# Designing a nanobody against the ribonuclease VapC

Target, bacterial ribonuclease VapC: MVRALFDTNILIDYLSGILQAKKELAHYEYRAISTITWMEVMVGAQPDDEAAIRGWLASFDVLELDSQIADRAVAIRRTKKLRLPDAIVRATAQVHSLLLVSRNTKDFSADEPGIRVPYKV

Starting binder, a 116-residue nanobody (VHH): QVQLVESGGGLVQPGGRLRLSCAASGFTFSKYRMQWYRQSPGTERELVAAIWTDGSDADYGDSVKGRFTISRDNAKTTVYLEMNSLKPEDTATYYCSARNFPGSYWGRGTQVTVSS

Here is the predicted structure of the unmutated complex.
């Protein structure tokens, strides 16, 4: 069974009412996000929505940035031209052996093992 | 300016039915996921139902599945909630919402009271 980690843009798409994001999330029994993604979504939340968004985020396994992920993110940042938040997201997926699901084709190539680009909006 | 105006609330006996409407204006209605939330005094707002942009998919809260039906008419810019088999625990203020991240638009709510 495929286990997935979702980048921020997939969650923003879902919150913005994009049906393809709902369908993509429904493909996976296990769904994870990094602490980076949790923070990026919550920064965008408005007071009227915050409780609902926080409750929805709790349905994901929120994977913390630990020293193993930090070391991997440093290695990724040094060898690829990723900004550090993106390197942390990639490292989180690698350390946990998760499929990284993202629309960010600028930084994440669908040609790389472990990356899925599920739709275009 | 964005407006969401709920109507159709009222007093109804247990086992009864109601139909809520939410008339929307000030935005491109067909591009927004629409929702109904409810809140009783002393509790948090809870999702009742959501309907995706063309009406092709809907989600329901566990407590209302099989009893409530959400629908939308994009030509009339209106979302509906059909409420059947109403119970006292359905008593709440019902709010219409349009999802627009980073925030949502909210109506003022309509009161539904289920009591003998």
């Amino acid at each position: 069974m495929v286990r997935a980690l979702f980048d921020t843009n997939i969650l923003i798409d879902y919150l913005s009412g994009i049906l393809q994001a709902k369908k993509e999330l429904a493909h996976y029994e296990y769904r994870a996000i990094s602490t980076i993604t949790w923070m990026e979504v919550m920064v965008g939340a408005q007071p009227d929505d915050e409780a609902a968004i926080r409750g929805w985020l709790a349905s994901f396994d929120v994977l913390e940035l630990d020293s193993q992920i930090a070391d991997r993110a440093v290695a990724i940042r040094r060898t690829k031209k990723l900004r550090l938040p993106d390197a942390i997201v990639r490292a989180t997926a690698q350390v946990h052996s998760l499929l990284l699901v993202s629309r960010n084709t600028k930084d994440f190539s669908a040609d790389e093992p472990g990356i899925r680009v599920p739709y275009k909006v | 300016q964005v407006q969401l105006v709920e109507s159709g609330g009222g007093l109804v006996q247990p086992g009864g039915r109601l139909r809520l409407s939410c008339a929307a204006s000030g935005f491109t209605f067909s591009k927004y996921r629409m929702q109904w939330y409810r809140q009783s005094p002393g509790t948090e707002r809870e999702l009742v139902a959501a309907i995706w942009t063309d009406g092709s998919d809907a989600d329901y809260g566990d407590s209302v599945k099989g009893r409530f039906t959400i629908s939308r008419d994009n030509a009339k810019t209106t979302v509906y909630l059909e409420m059947n088999s109403l119970k006292p625990e359905d008593t709440a203020t019902y709010y219409c919402s349009a999802r627009n991240f980073p925030g949502s638009y909210w109506g003022r709510g309509t009161q539904v009271t289920v009591s003998s």

The starting binder covers two neighboring parts of the target. CDR1 and CDR2 face the stretch from target Y14 to K22, while CDR3 reaches a hydrophobic patch lined by target I12, L15, V41 and I53, beside the acidic D48 and D49. Numbering is sequential along each chain and follows no antibody scheme. Replacements are always in the binder, and the residues they touch are the target's.

All structures and outcomes here are computed predictions, untested by experiment.

## Trial 1: F101Q+G103T

In CDR3, F101 lies against target I12, L15, S16, V41, G44 and I53, while G103 grazes Q46 and D49. This pair of replacements is predicted to help binding, and it becomes the best design so far.

Q101 keeps I12 and L15 and makes a backbone hydrogen bond to S16; T103 only brushes Q46. Elsewhere, binder D59 gains a hydrogen bond to target Y14. The new polar bonds may offset the lost hydrophobic contact, but neither replacement can be credited alone.

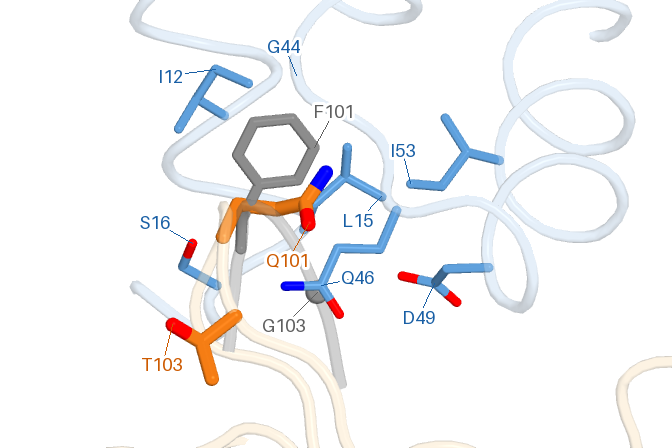
F101Q+G103T near target I12, L15, S16, Q46 and I53, with old side chains gray, new ones orange and target residues blue. Only one of the repeated predictions is pictured each time, with dashes for its possible hydrogen bonds; the text counts only contacts that most of the models share.

## Trial 2: D57Y+R99H

D57 in CDR2 touches target L19 and forms a salt bridge with K22. R99 in CDR3 touches L15 and forms another with D49. The variant's predicted affinity is far lower than that of the best design so far.

No reliable placement emerges for it. Tyrosine is neutral and histidine mostly so, making the loss of complementary charges a likely cause.

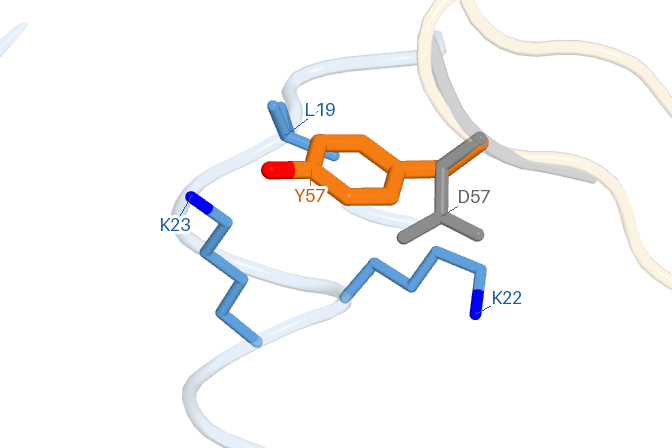
D57Y near target L19, K22 and K23, with the variant overlaid on the earlier pose.

## Trial 3: W52V+T103N

The large ring of W52 in CDR2 covers target Y14, G17, I18, L19 and K22, whereas T103 just reaches Q46. The modelled grip tightens, and both replacements are carried forward.

V52 touches only G17 and L19, and N103 has no lasting contact. Binder R33 and T53, however, gain backbone-to-backbone hydrogen bonds with target S16 and G17. The smaller side chain at 52 may let the main chains approach each other.

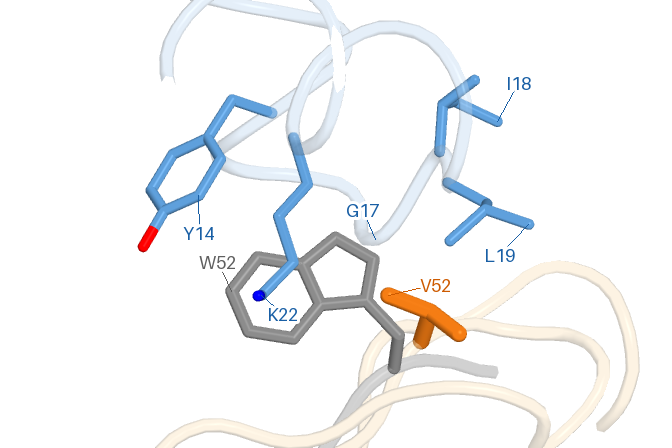
W52V near target Y14, G17, I18, L19 and K22.

## Trial 4: D54F+D57V

Both aspartates are in CDR2: D54 skims target L19, and D57 contacts L19 and pairs with K22. The prediction for this combination is strongly unfavorable.

The binder's position becomes uncertain. Hydrophobic side chains might seem suited to L19, but valine cannot balance the charge of K22, which probably contributes to the decline.

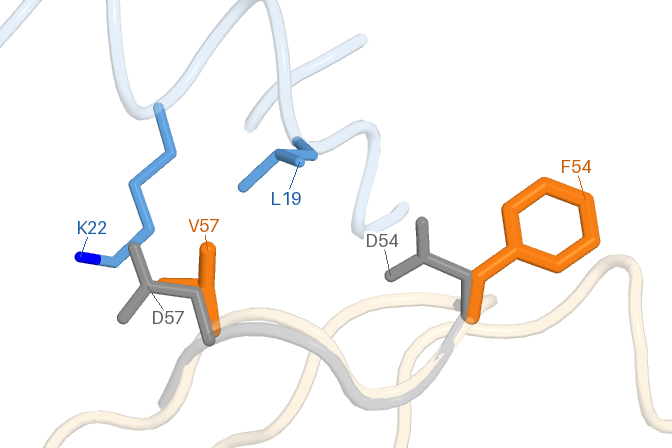
D54F+D57V near target L19 and K22, with the variant overlaid on the earlier pose.

## Trial 5: R33Q+R99G

R33 in CDR1 runs along target L15, S16 and G17, hydrogen bonding to the backbones of Y14 and S16. R99 touches L15 and I53 and pairs with D49. Replacing both yields a binder expected to grip much less firmly.

No dependable pose is found. Arginine offers a long aliphatic stem and a charged tip; glutamine is shorter and neutral, and glycine has no side chain. Either loss could be responsible.

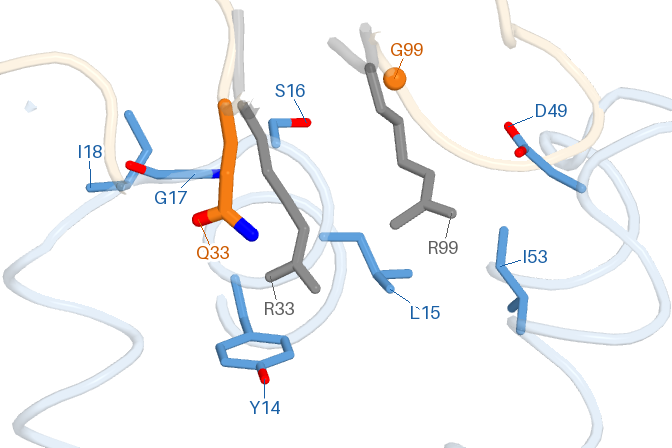
R33Q+R99G near target Y14 to I18, D49 and I53, with the variant overlaid on the earlier pose.

## Trial 6: R33S+Q101W

R33 follows target Y14 to G17. Q101 now touches I12 and G44 and hydrogen bonds with S16 and the backbones of V41 and G44. These replacements are computed to hurt binding badly.

W101 spreads across the hydrophobic patch, but S33 only skims L15 to G17, and the backbone bond from binder T53 to target G17 disappears. Broad contact at 101 apparently cannot make up for this, although tryptophan itself may also fit poorly.

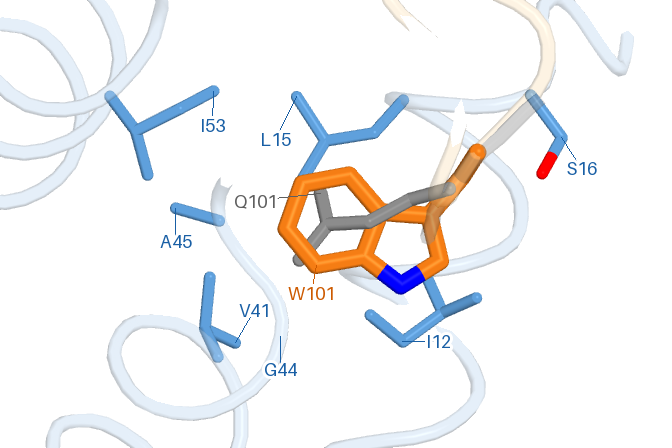
Q101W near target I12, L15, V41, G44 and I53.

## Trial 7: V52S+P102A

V52 rests on target G17 and L19, and P102 in CDR3 makes a backbone hydrogen bond to Q46. Predicted affinity falls far below that of the best design so far.

The variant cannot be placed with confidence. Serine offers L19 little hydrophobic surface, and losing proline may make CDR3 more flexible; the two effects cannot be separated.

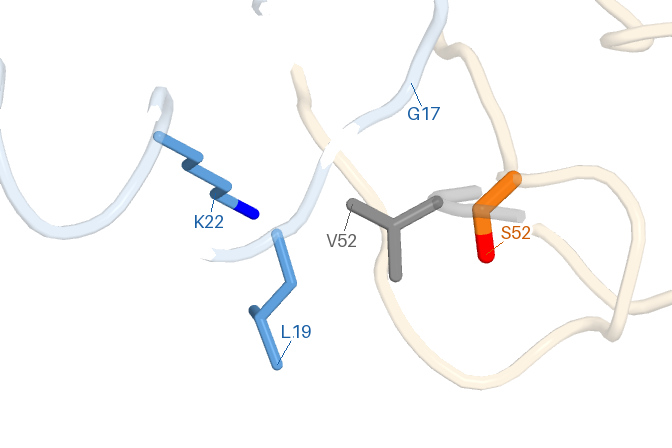
V52S near target G17, L19 and K22.

## Trial 8: V52L+R99L

Leucine replaces both V52, against target G17 and L19, and R99, which touches L15 and I53 and pairs with D49. The modelled grip loosens greatly.

L52 extends to K22, while binder D57 loses its close contact with target L19 and K22. L99 retains only L15. Crowding in CDR2 and the missing salt bridge to D49 are both plausible causes.

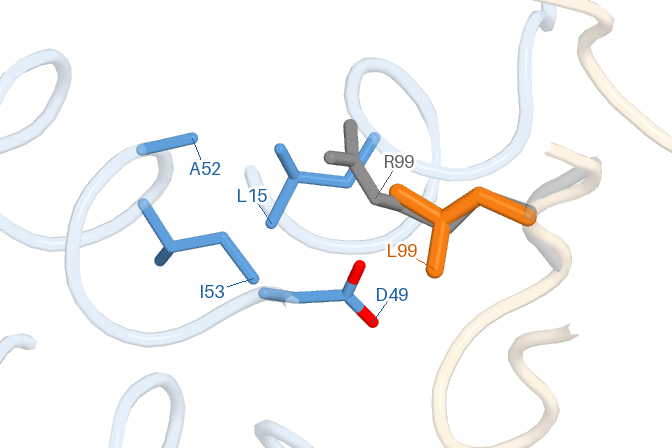
R99L near target L15, D49, A52 and I53.

## Trial 9: N100K+Q101F

N100 in CDR3 grazes target S16. Q101 touches I12 and G44 and hydrogen bonds with S16, V41 and G44. The prediction is strongly favorable, making this the best design so far.

F101 contacts I12, L15, V41, G44, A45 and I53 and keeps the backbone bond to S16. Binder S104 gains hydrogen bonds to target Q46 and D48. Filling the hydrophobic patch is the likeliest explanation, so the gain in trial 1 need not have come from glutamine. K100 hardly reaches S16, but an effect of its charge cannot be excluded.

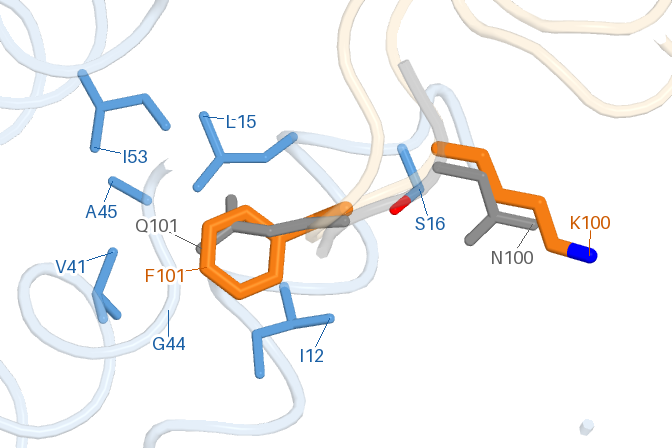
N100K+Q101F near target I12, L15, S16, V41 and I53.

## Trial 10: N103D+S104D

In CDR3, N103 brushes target Q46, while S104 hydrogen bonds to Q46 and D48 and lies against D49. The aspartates yield a binder predicted to hold the target far less firmly.

D103 makes no persistent contact, and D104 sits close to D48 and D49. Repulsion between like charges probably compounds the loss of the serine's hydrogen bonds.

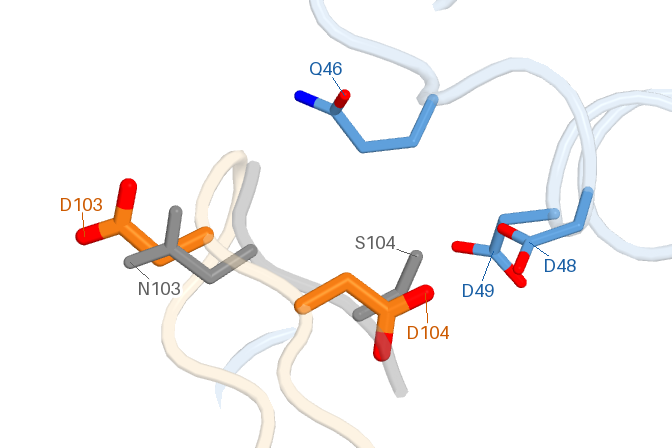
N103D+S104D near target Q46, D48 and D49.

## Trial 11: V52Y+D57T

V52 touches target G17 and L19; D57 touches L19 and forms the salt bridge with K22. This pair is predicted to hurt binding.

Y52 reaches K22, and T57 keeps its neighbors but lacks the charge. The backbone bonds from binder R33 and T53 to target S16 and G17 vanish, consistent with a bulky ring holding the chains apart.

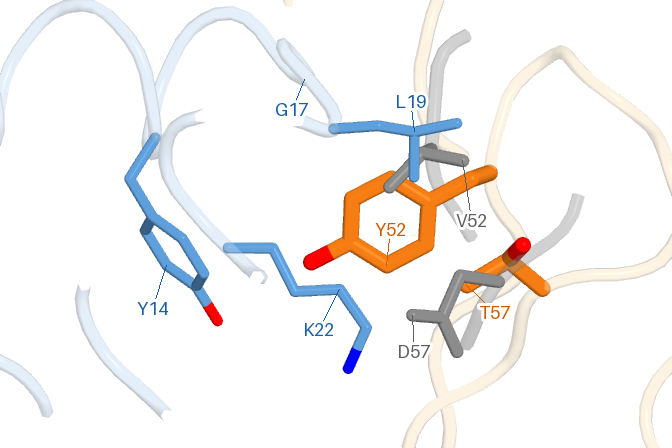
V52Y+D57T near target Y14, G17, L19 and K22.

## Trial 12: D59G+F101Y

D59 in CDR2 hydrogen bonds to target Y14 and also forms a salt bridge with K22, while F101 fills the hydrophobic patch. The variant's computed affinity is much lower.

Y101 preserves the ring's contacts and adds hydrogen bonds to the backbones of V41, G44 and A45, but G59 has no steady partner. Losing the aspartate seems the simpler explanation, though burying a hydroxyl may also carry a cost.

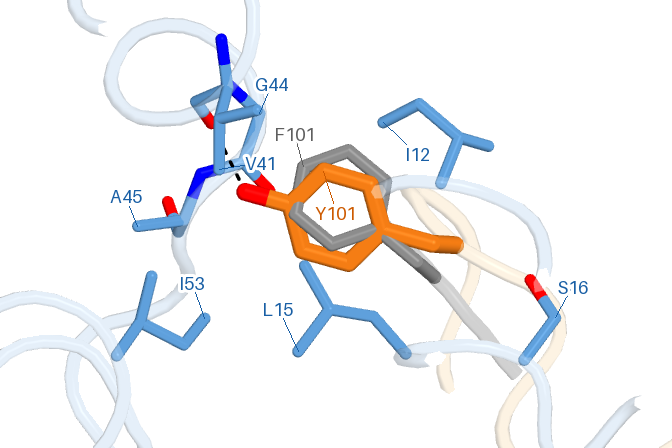
F101Y near target I12, L15, V41, G44 and A45.

## Trial 13: R33I+S104Y

R33 spans target Y14 to G17, hydrogen bonding to Y14 and S16. S104 bonds to Q46 and D48 and touches D49. The predicted grip loosens sharply.

The resulting pose is too uncertain to read. Isoleucine's side chain cannot hydrogen bond, and tyrosine may be too large for the serine's place.

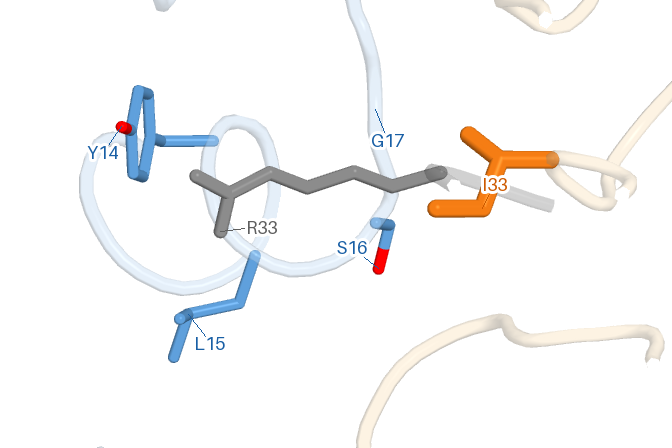
R33I near target Y14, L15, S16 and G17.

## Trial 14: V52W+N103G

The starting residues return in place of V52, against target G17 and L19, and N103, at the fringe of Q46. The computed effect is highly unfavorable.

W52 adds Y14 and K22, and G103 grazes Q46 and D49. Yet binder R33 loses its contacts with target S16 and G17, including the backbone bond. This mirrors trial 3 and suggests that a larger footprint at 52 costs closeness nearby, although position 103 again changes too.

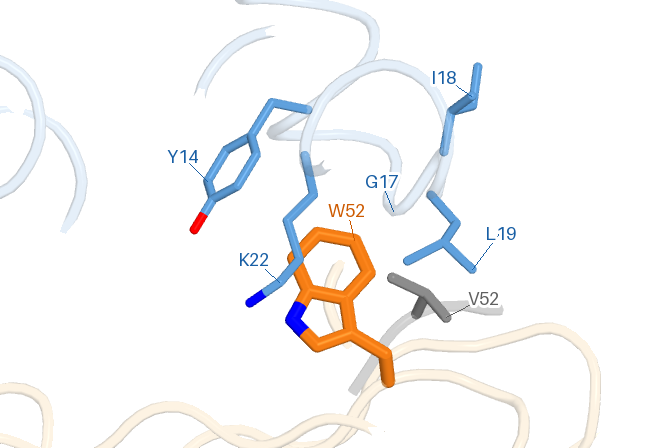
V52W near target Y14, G17, I18, L19 and K22.

## Trial 15: R33Y+D59Y

R33 and D59 both hydrogen bond to target Y14; R33 also follows L15 to G17, and D59 pairs with K22. The tyrosines yield a binder expected to grip far more weakly.

No trustworthy pose results. The rings remove both charges and may crowd the space around Y14.

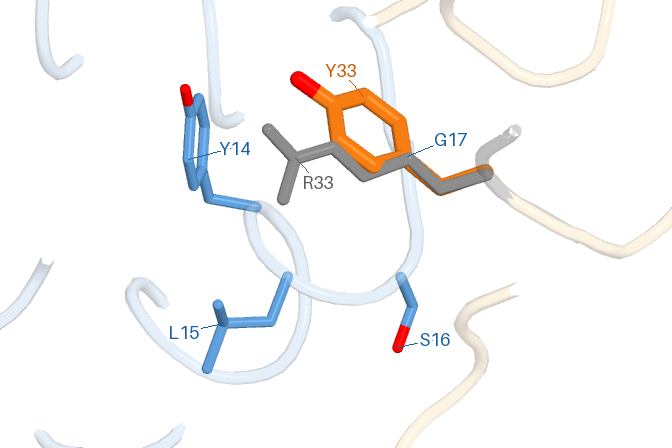
R33Y near target Y14 to G17, with the variant overlaid on the earlier pose.

## Trial 16: T53I+F101L

T53 in CDR2 lies against target G17 and shares a backbone hydrogen bond with it, and F101 occupies the hydrophobic patch. These replacements are predicted to hurt binding severely.

The binder shifts. I53 on the binder has no stable contact, and L101 touches only target L15, A52 and I53. Leucine may be too small to span the patch, or the isoleucine may disturb the fit at G17.

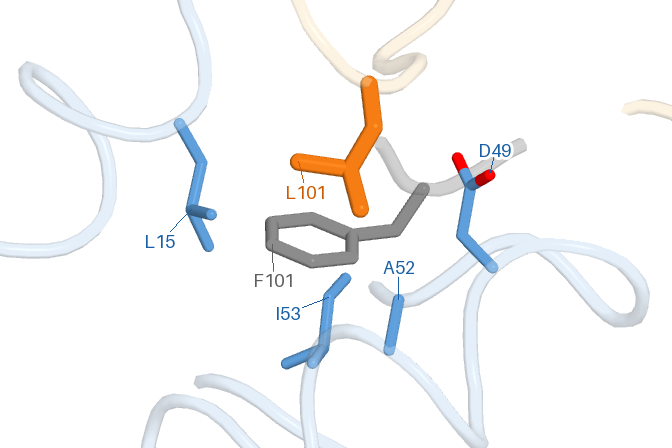
F101L near target L15, D49, A52 and I53, with the old binder overlaid on the new pose.

## Trial 17: R33N+F101Y

R33 covers target Y14 to G17, while F101 reaches from I12 and L15 across to V41 and I53. Modelled affinity is far below that of the best design so far.

The binder sits differently. N33 bonds to the S16 backbone and touches G17, but misses Y14 and L15. Y101 bonds to the backbones of V41 and A45 but loses target I53. Asparagine is probably too short, though tyrosine may share the blame.

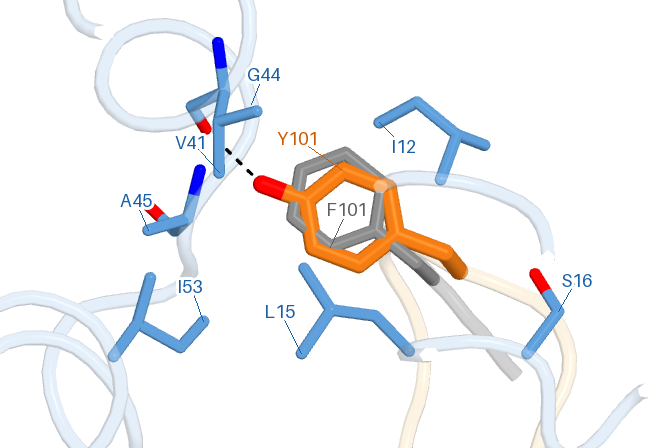
F101Y near target I12, L15, S16, V41 and A45.

## Trial 18: R33H+T53R

R33 runs along target Y14 to G17, and T53 meets G17; their backbones bond to S16 and G17, respectively. The grip is predicted to loosen greatly.

The variant has no reliable placement. Histidine lacks arginine's reach, and a long arginine at 53 may not fit where the main chains meet.

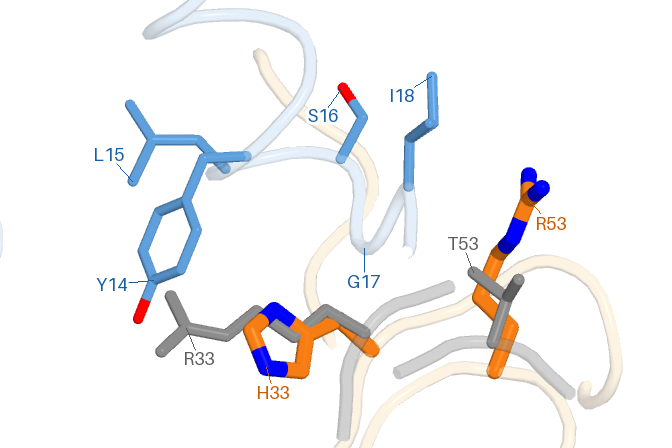
R33H+T53R near target Y14 to I18.

## The overall best design

The best design comes from trial 9. It differs from the start by W52V+N100K+G103N and is predicted to bind far better, with a confidently modelled interface.

Final sequence: QVQLVESGGGLVQPGGRLRLSCAASGFTFSKYRMQWYRQSPGTERELVAAIVTDGSDADYGDSVKGRFTISRDNAKTTVYLEMNSLKPEDTATYYCSARKFPNSYWGRGTQVTVSS

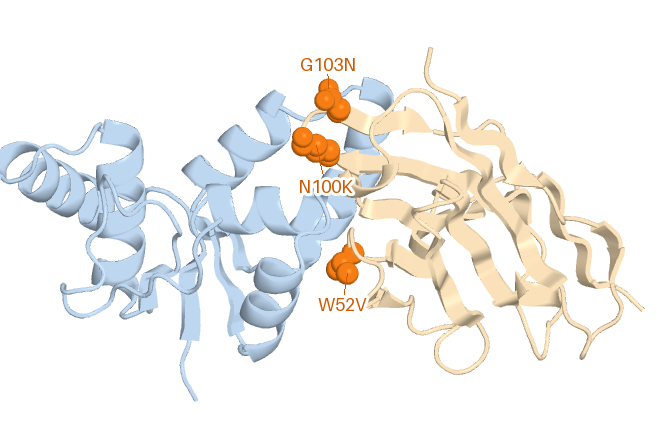
The final complex, with the target pale blue, the binder pale orange and side chains that differ from the start as orange spheres.

## What this target wants from a binder

Because replacements came in pairs, preferences at single positions are inferences. Along target Y14 to L19, the predictions favor a close backbone fit, with a long arginine at binder 33, a compact hydrophobic valine at 52 and threonine at 53. In the patch lined by target I12, L15, V41 and I53, they favor phenylalanine at binder 101.

Around these, they favor complementary charges: binder D57 and D59 facing target K22, and binder R99 facing target D49. A small hydrogen-bonding serine at 104 suits target Q46 and D48. Binder positions 100 and 103 contribute little direct contact.

The predictions argue against bulky rings at 52, replacing R33, removing the salt bridges, and placing acidic side chains beside target D48 and D49.